# Tuning a nanobody against a DUF2283 domain-containing protein

The target is a DUF2283 domain-containing protein, or possibly one domain of it.

Target sequence: MRKIKYSKDVDILLIELSDKPIDYAEEEGQLIIHFSKEGEPVLIEILDAKDFIINSLSSLLKEEEVIIP

Its site is built mostly from strands. Target I12, L14, I32, L43 and L47, with loop residues V10 and I22, offer hydrophobic surface, while D9, D23, E26, E27 and E45 add negative charge. The nanobody meets the strand from target D23 to E27 with CDR1 and CDR2, and lays CDR3 against target E45 and the nearby hydrophobic side chains.

Starting nanobody: DVQLVESGGGLVQPGGSLRLSCAASGFTFSNYAMSWFRQAPGKEREFIGAITEKGGSAYYAVSEKGRFTISRDNSKNTLYLQMNSLRPEDTAVYYCAASQFFAGSYDEEYYNYWGQGTLVTVSS

Modelled complex:
Amino acid sequence: MRKIKYSKDVDILLIELSDKPIDYAEEEGQLIIHFSKEGEPVLIEILDAKDFIINSLSSLLKEEEVIIP
Amino acid sequence: DVQLVESGGGLVQPGGSLRLSCAASGFTFSNYAMSWFRQAPGKEREFIGAITEKGGSAYYAVSEKGRFTISRDNSKNTLYLQMNSLRPEDTAVYYCAASQFFAGSYDEEYYNYWGQGTLVTVSS
Repeated sequence: MRKIKYSKDVDILLIELSDKPIDYAEEEGQLIIHFSKEGEPVLIEILDAKDFIINSLSSLLKEEEVIIP
Repeated sequence: DVQLVESGGGLVQPGGSLRLSCAASGFTFSNYAMSWFRQAPGKEREFIGAITEKGGSAYYAVSEKGRFTISRDNSKNTLYLQMNSLRPEDTAVYYCAASQFFAGSYDEEYYNYWGQGTLVTVSS
């Protein structure tokens, strides 16, 4: 079962993709992707989650001017 | 066997600086988020900050913002804590710890490995 959690104290969005044990991690910008030993994605951590969401939304809406507070 | 060994503690005057090191062995250091904690006499263990597995981001407790810098050197399997503008209230035993994922850094239940601690005393 996939779950999405938000860790308010660190501003990190957690996306659980699998129940498999975590083996190794790869870091790409604001993302940390954790994999099983078989190479399947298990958990995604999105750092600075508020800014990530705002920047992602702004990119999707770049044809229109958007004021985000 | 897994080991985390802190070093660099000692006596320092108020306003001074100190750099702590945490040497890691027995596990793949670059796959673990690393954190610093401290425990002052008579107090509960306190989170200082954490750094991602590859060192791209560091996160700090609000109370320590601006004075402490966490870094890591994955080629040397070593975690660092640079402490500046030290105050007597920073007197504590400092611990490093390792976790498999970054968001669990605040919660002591998520730490797989802990060091033995190094004492920092800030006094005239």

Numbering runs sequentially along each chain and follows no antibody scheme. All structures and outcomes here are computed, not measured. Each mutant is made from, and compared with, the working design, meaning the best one so far.

## N31G/E53D/Y106F

Binder N31 rests on target Y24, E53 on target A25 near the acidic E27 and E45, and Y106 on target D9 and V10. Changing all three gives a predicted loss. No reliable pose emerges, so the cause is uncertain, though glycine offers no side chain for packing and aspartate retains the negative charge.

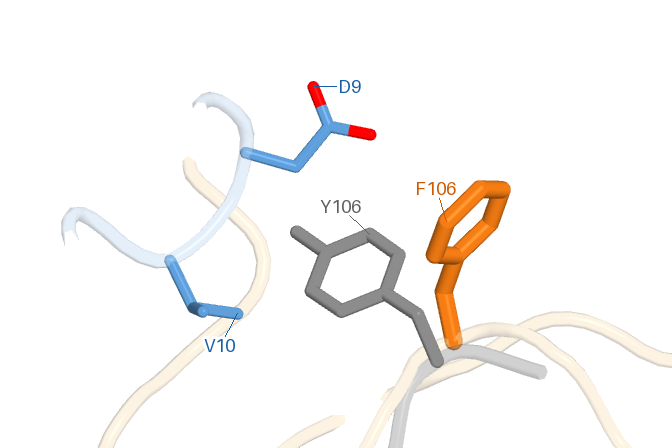
Y106F laid onto the earlier pose beside target D9 and V10, with the old side chain gray, the new one orange and target residues blue. Dashes in these pictures mark polar contacts in a single prediction; the text follows the consensus of the predictions, so the two can differ.

## N31S/E53A/F102P

Alongside N31 and E53, this mutant changes F102, which nestles among target I12, I32 and L47 and hydrogen-bonds through its backbone to target E45. Predicted affinity decreases, and the binder cannot be placed with confidence. Proline is a plausible cause, since it restricts the backbone and has no amide hydrogen to donate.

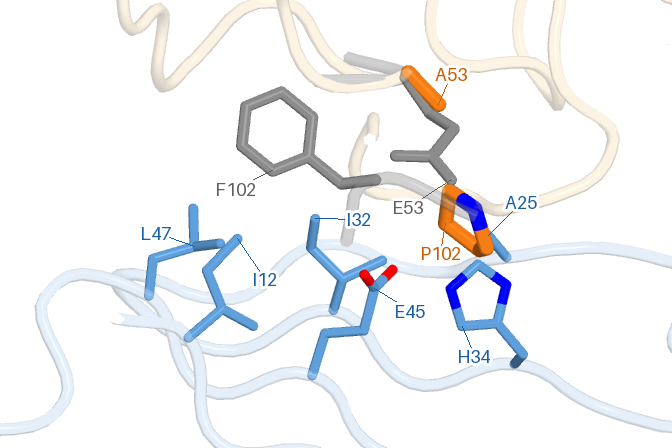
F102P and E53A overlaid on the earlier pose, with target I12, A25, I32, E45 and L47.

## G55T/Q100N/Y106W

Binder G55 grazes target E27, Q100 hydrogen-bonds with target I22 and H34, and Y106 covers target D9 and V10. Computed binding goes down. The geometry is uncertain, but asparagine may fall short of the target backbone, and tryptophan may be too bulky.

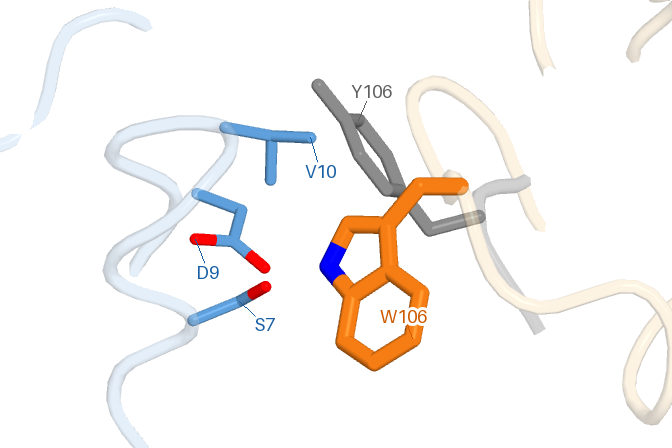
Y106W overlaid on the earlier pose, near target S7, D9 and V10.

## T52R/G56R

Binder T52 hydrogen-bonds to target E27 and leans on target I32, while the G56 backbone bonds to the same glutamate. The predicted effect of two arginines is negative, with no dependable pose. Positive charge looks suitable near an acid, but these long side chains may not fit a closely apposed loop.

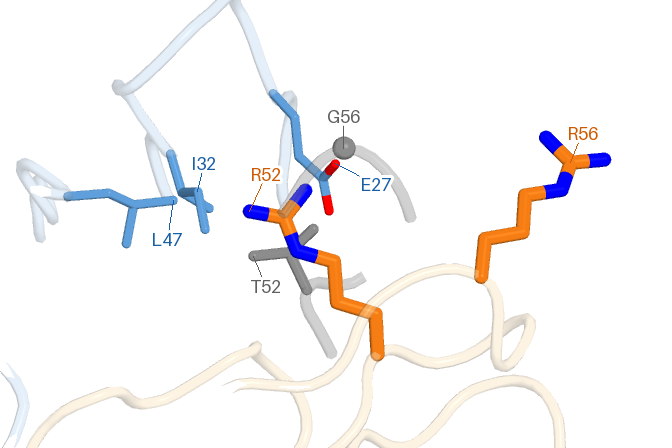
T52R and G56R with target E27, I32 and L47.

## S57V/F102P/A103G

Binder S57 brushes target E27 and L47. F102 and A103 together cover target I12, L14, I32 and L47, and both backbones bond to target E45. The result is a predicted loss. The new contacts are unresolved, though a proline-glycine pair would probably sacrifice both packing and backbone shape.

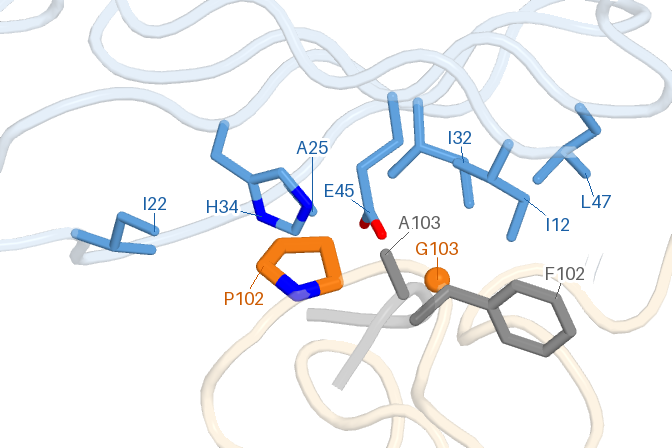
F102P and A103G overlaid on the earlier pose, with target I12, I32, E45 and L47.

## N31S/Q100K/F102P

Here N31 starts against target Y24, Q100 bonded to target I22 and H34, and F102 among target I12, I32 and L47. Predicted affinity decreases, leaving no trustworthy pose. Every mutant carrying F102P has lost ground, which casts suspicion on the proline, although none tests it alone.

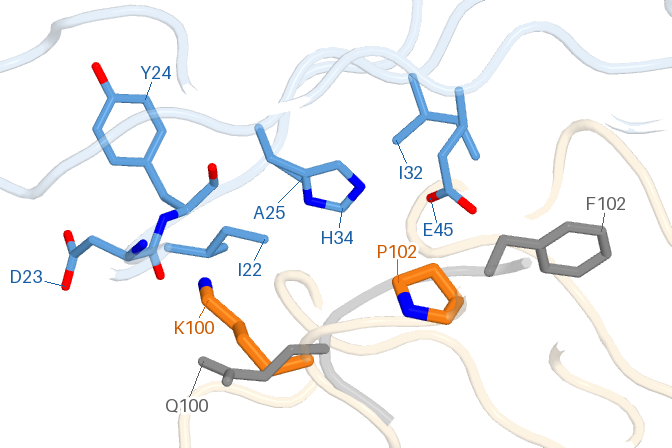
F102P and Q100K overlaid on the earlier pose, with target I22, I32, H34 and E45.

## E53G/F101P/A103R

Binder E53 touches target A25, F101 lies on target H34, L43 and E45, and A103 meets target I12 and L14. Computed binding goes down, and the placement is unreliable. Proline could distort CDR3, while arginine brings a long, charged group where a methyl met hydrophobic surface.

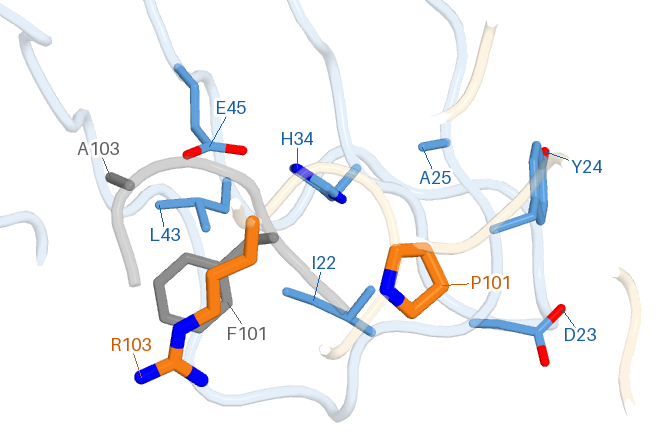
A103R and F101P overlaid on the earlier pose, with target I22, H34, L43 and E45.

## Y59I/F101I/Y106V

Three aromatics become branched aliphatics: Y59 on target V10, F101 on target H34, L43 and E45, and Y106 on target D9 and V10. This brings a predicted gain, and the mutant becomes the working design.

I59 still touches target V10, I101 sits against target I22 and L43, and V106 keeps target D9. Isoleucine at 101 may suit its aliphatic neighbors better than a ring does, but the three contributions cannot be separated.

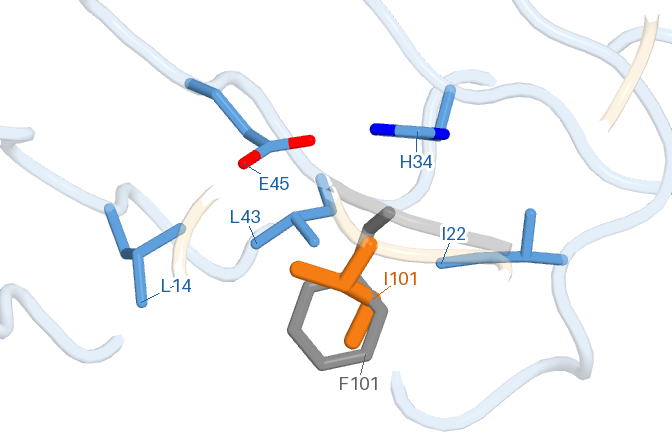
F101I with target L14, I22, H34, L43 and E45.

## S57T/I101L/F102R

Binder S57 lightly contacts target E27 and L47, I101 meets target I22 and L43, and F102 covers target I12, I32 and L47. The predicted loss is large, and no pose is convincing. Placing arginine's charge against hydrophobic surface seems the likeliest cost, though the two conservative changes may contribute.

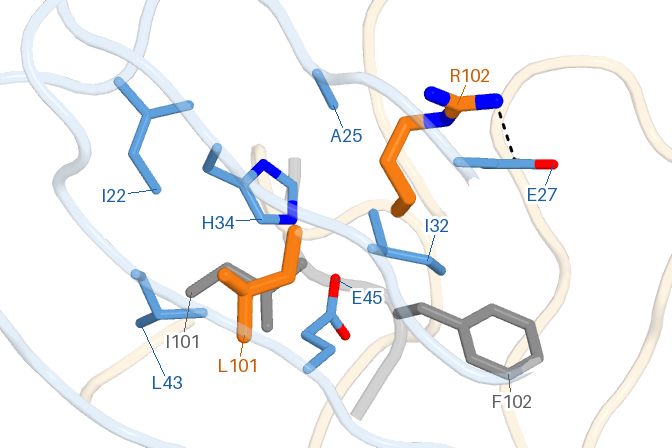
F102R and I101L with target I22, I32, L43 and E45.

## N31D/E53G/I59Y

In the working design, N31 bonds to the backbone of target D23 and touches target Y24, E53 contacts target A25 and E27, and I59 meets target V10. Predicted affinity decreases sharply. With the pose uncertain, one can only infer that aspartate is unwelcome beside an acidic strand, or that glycine loosens CDR2.

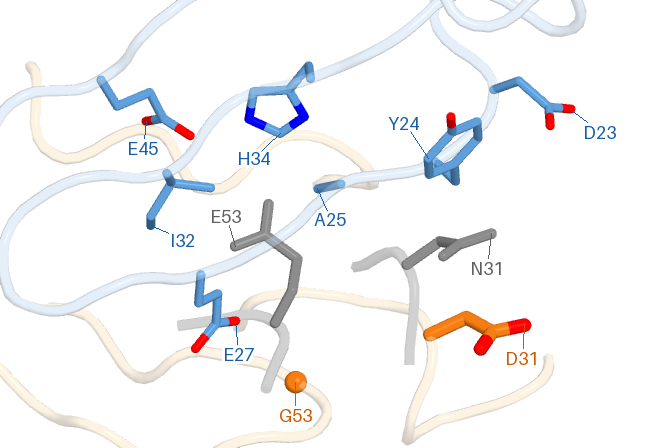
E53G and N31D with target D23, Y24, A25 and E27.

## I59Y/F102N

Binder I59, on target V10, returns to tyrosine, and F102, on target I12, I32 and L47, becomes asparagine. Computed binding goes up, and both changes are carried forward.

N102 keeps the backbone bond to target E45 and adds a side-chain hydrogen bond and packing there. Y59 reaches target V10 and I12, and binder F47 picks up target V10, although A103 loses target I12. The new polar contact and the tyrosine's wider reach may together make up for the missing phenyl ring.

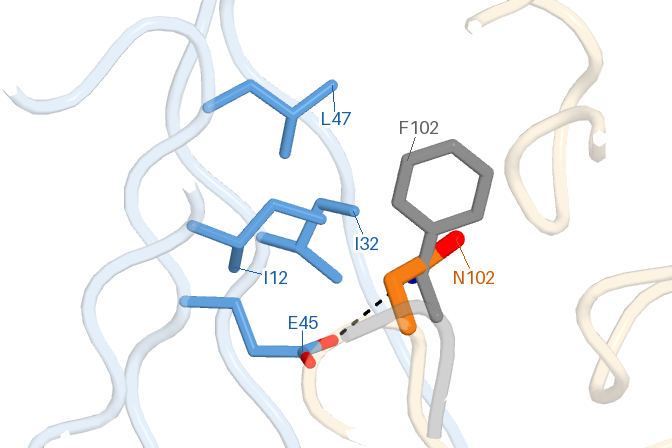
F102N with target I12, I32, E45 and L47.

## K54Y/N102F/Y111L

Binder K54 lies along target E27 and bonds to it through the backbone, N102 engages target E45, and Y111 has no consistent target contact. The predicted effect is positive, making this the working design.

Y54 keeps the old contacts, extends over target E26 and bonds to the backbone of target A25. F102 regains target I12, I32 and L47. Binder N31, Y59 and Q100 gain hydrogen bonds to the target backbone at A25, D9 and I22, respectively. Meanwhile F47 leaves target V10, Y59 leaves target I12, and A103 loses a backbone bond to target S7. Fuller strand contact and restored packing could both contribute, while the contacts say nothing about L111, which stays off the target.

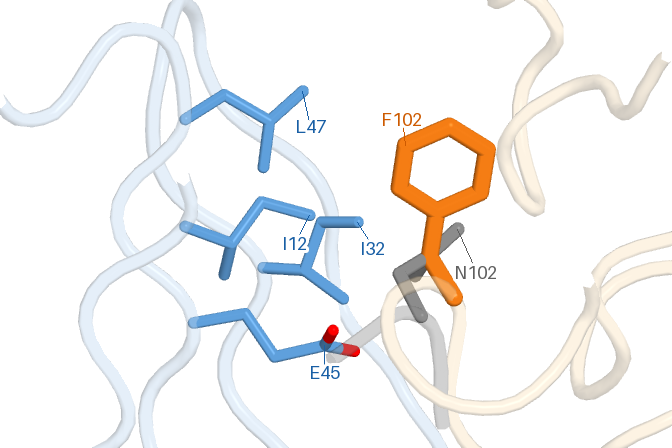
N102F with target I12, I32, E45 and L47.

## N31F/T52H/I101H

Binder N31 now bonds to the backbone of target D23 and A25, T52 bonds to target E27, and I101 touches target I22, L43 and E45. Computed binding goes down steeply, with no credible pose. Phenylalanine cannot reproduce asparagine's side-chain hydrogen bonds, and the histidines may fit poorly in place of branched residues.

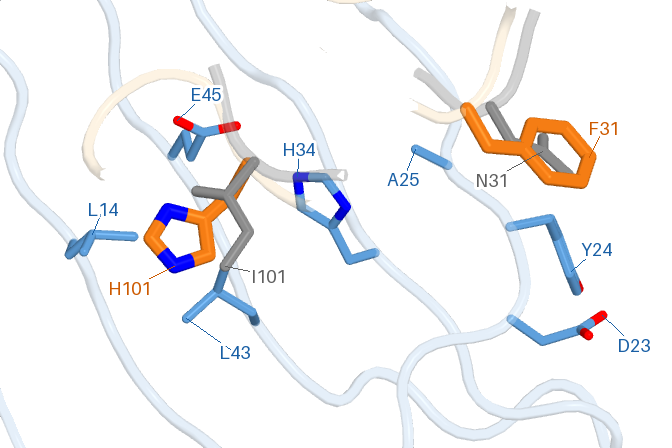
I101H and N31F with target D23, Y24, A25, L43 and E45.

## F102M/A103V/V106L

These changes all stay hydrophobic, at F102 on target I12, I32 and L47, A103 on target I12 and L14, and V106 on target V10. A large predicted loss follows. The pose is too doubtful to explain it, but shape probably matters as well as hydrophobicity, and valine may crowd position 103.

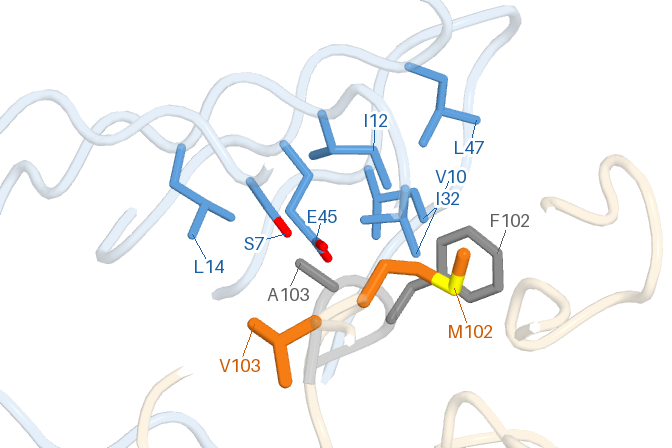
F102M and A103V with target I12, L14, I32, E45 and L47.

## T52W/E53S/A103M

Binder T52 contacts target E27 and I32, E53 contacts target A25 and E27, and A103 sits on target I12 and L14. The predicted effect is strongly negative.

The binder shifts. W52 keeps target I32 but loses the bond to target E27, S53 makes no lasting contact, and N31 lets go of target D23, Y24 and A25. M103 additionally reaches target K5 and Y6, and binder D107 and E109 form salt bridges with target K5 and K3. The added bulk may lever the binder off its seat, at a cost the new contacts do not repay.

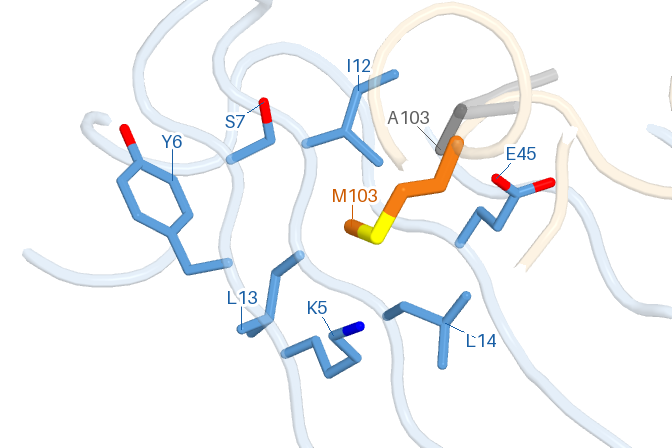
A103M with target K5, Y6, I12, L14 and E45.

## E53G/F102I/D107F

Binder E53 lies against target A25 and E27, F102 spans target I12, I32 and L47, and D107 has no steady partner on the target. Predicted affinity decreases greatly.

Again the pose moves. G53 disengages, I102 keeps only target I12 and its backbone bond to target E45, and N31 loses its strand contacts. F107 settles on target K5, Y6 and S7, and some packing appears elsewhere, but apparently too little to replace the original grip.

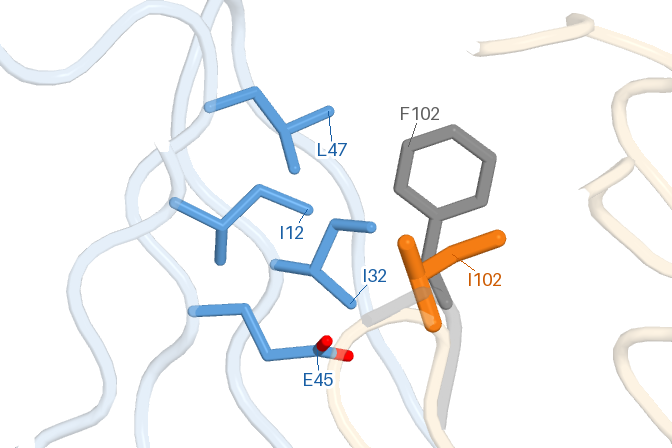
F102I with target I12, I32, E45 and L47.

## N31D/I101E

Acids replace N31, which contacts target D23, Y24 and A25, and I101, which lies on target I22, L43 and E45. The outcome is a large predicted loss.

D31 still touches target Y24 but no longer bonds to the target backbone, consistent with losing the amide donor. E101 retains only target L43, and Q100 stops packing against target I22. Repulsion from the acidic site probably adds to the cost.

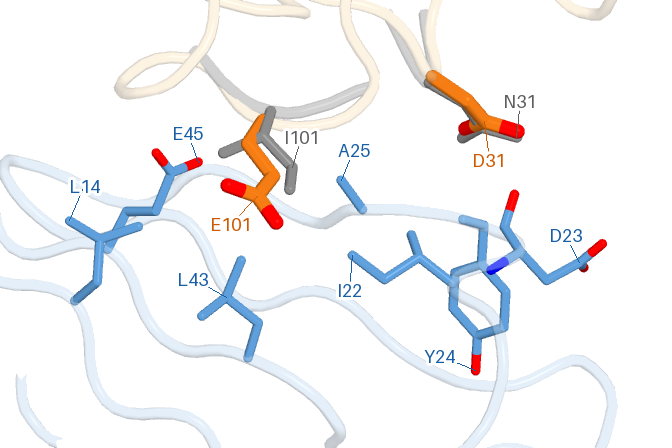
I101E and N31D with target I22, D23, Y24, A25, L43 and E45.

## K54Y/F101I/Y106V/Y111L relative to the start

The best design overall is the one produced by K54Y/N102F/Y111L. Its predicted binding is far better than the start's, and its modelled interface is confident. Because positions 59 and 102 have returned to their starting residues, the net changes are K54Y/F101I/Y106V/Y111L.

Final nanobody: DVQLVESGGGLVQPGGSLRLSCAASGFTFSNYAMSWFRQAPGKEREFIGAITEYGGSAYYAVSEKGRFTISRDNSKNTLYLQMNSLRPEDTAVYYCAASQIFAGSVDEEYLNYWGQGTLVTVSS

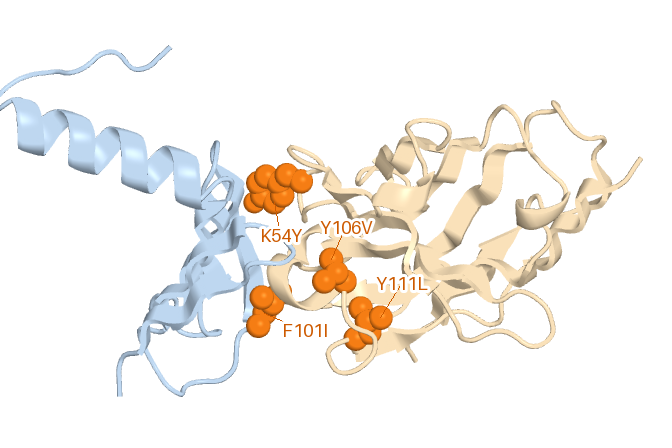
The whole final complex, with the target pale blue, the binder pale orange and side chains that differ from the start as orange spheres.

## What this target wants from a binder

The predictions favor a binder that holds the acidic strand and the hydrophobic surface together. Every mutant combines changes, so preferences at single positions remain inferences.

Along target D23 to E27, they favor hydrogen bonding backed by close packing: an amide at binder position 31, a small hydroxyl side chain at 52 and tyrosine at 54, with G56 contributing its backbone. Binder E53 stays despite the nearby acids, as every mutant replacing it gives a predicted loss.

In CDR3, they favor Q100 bonding to target I22, isoleucine at 101, a small alanine at 103 and valine at 106, with the backbone of 102 and 103 bonded to target E45. Phenylalanine at 102 covers target I12, I32 and L47, though asparagine bonded to target E45 is a workable alternative alongside binder Y59, which rests on target V10.

The predictions argue against proline at 101 or 102, charged side chains from 101 to 103, extra bulk at 52 or 103, and aspartate at 31. They also disfavor gaining contacts near the target's N-terminus at the expense of binder N31's hold on the strand.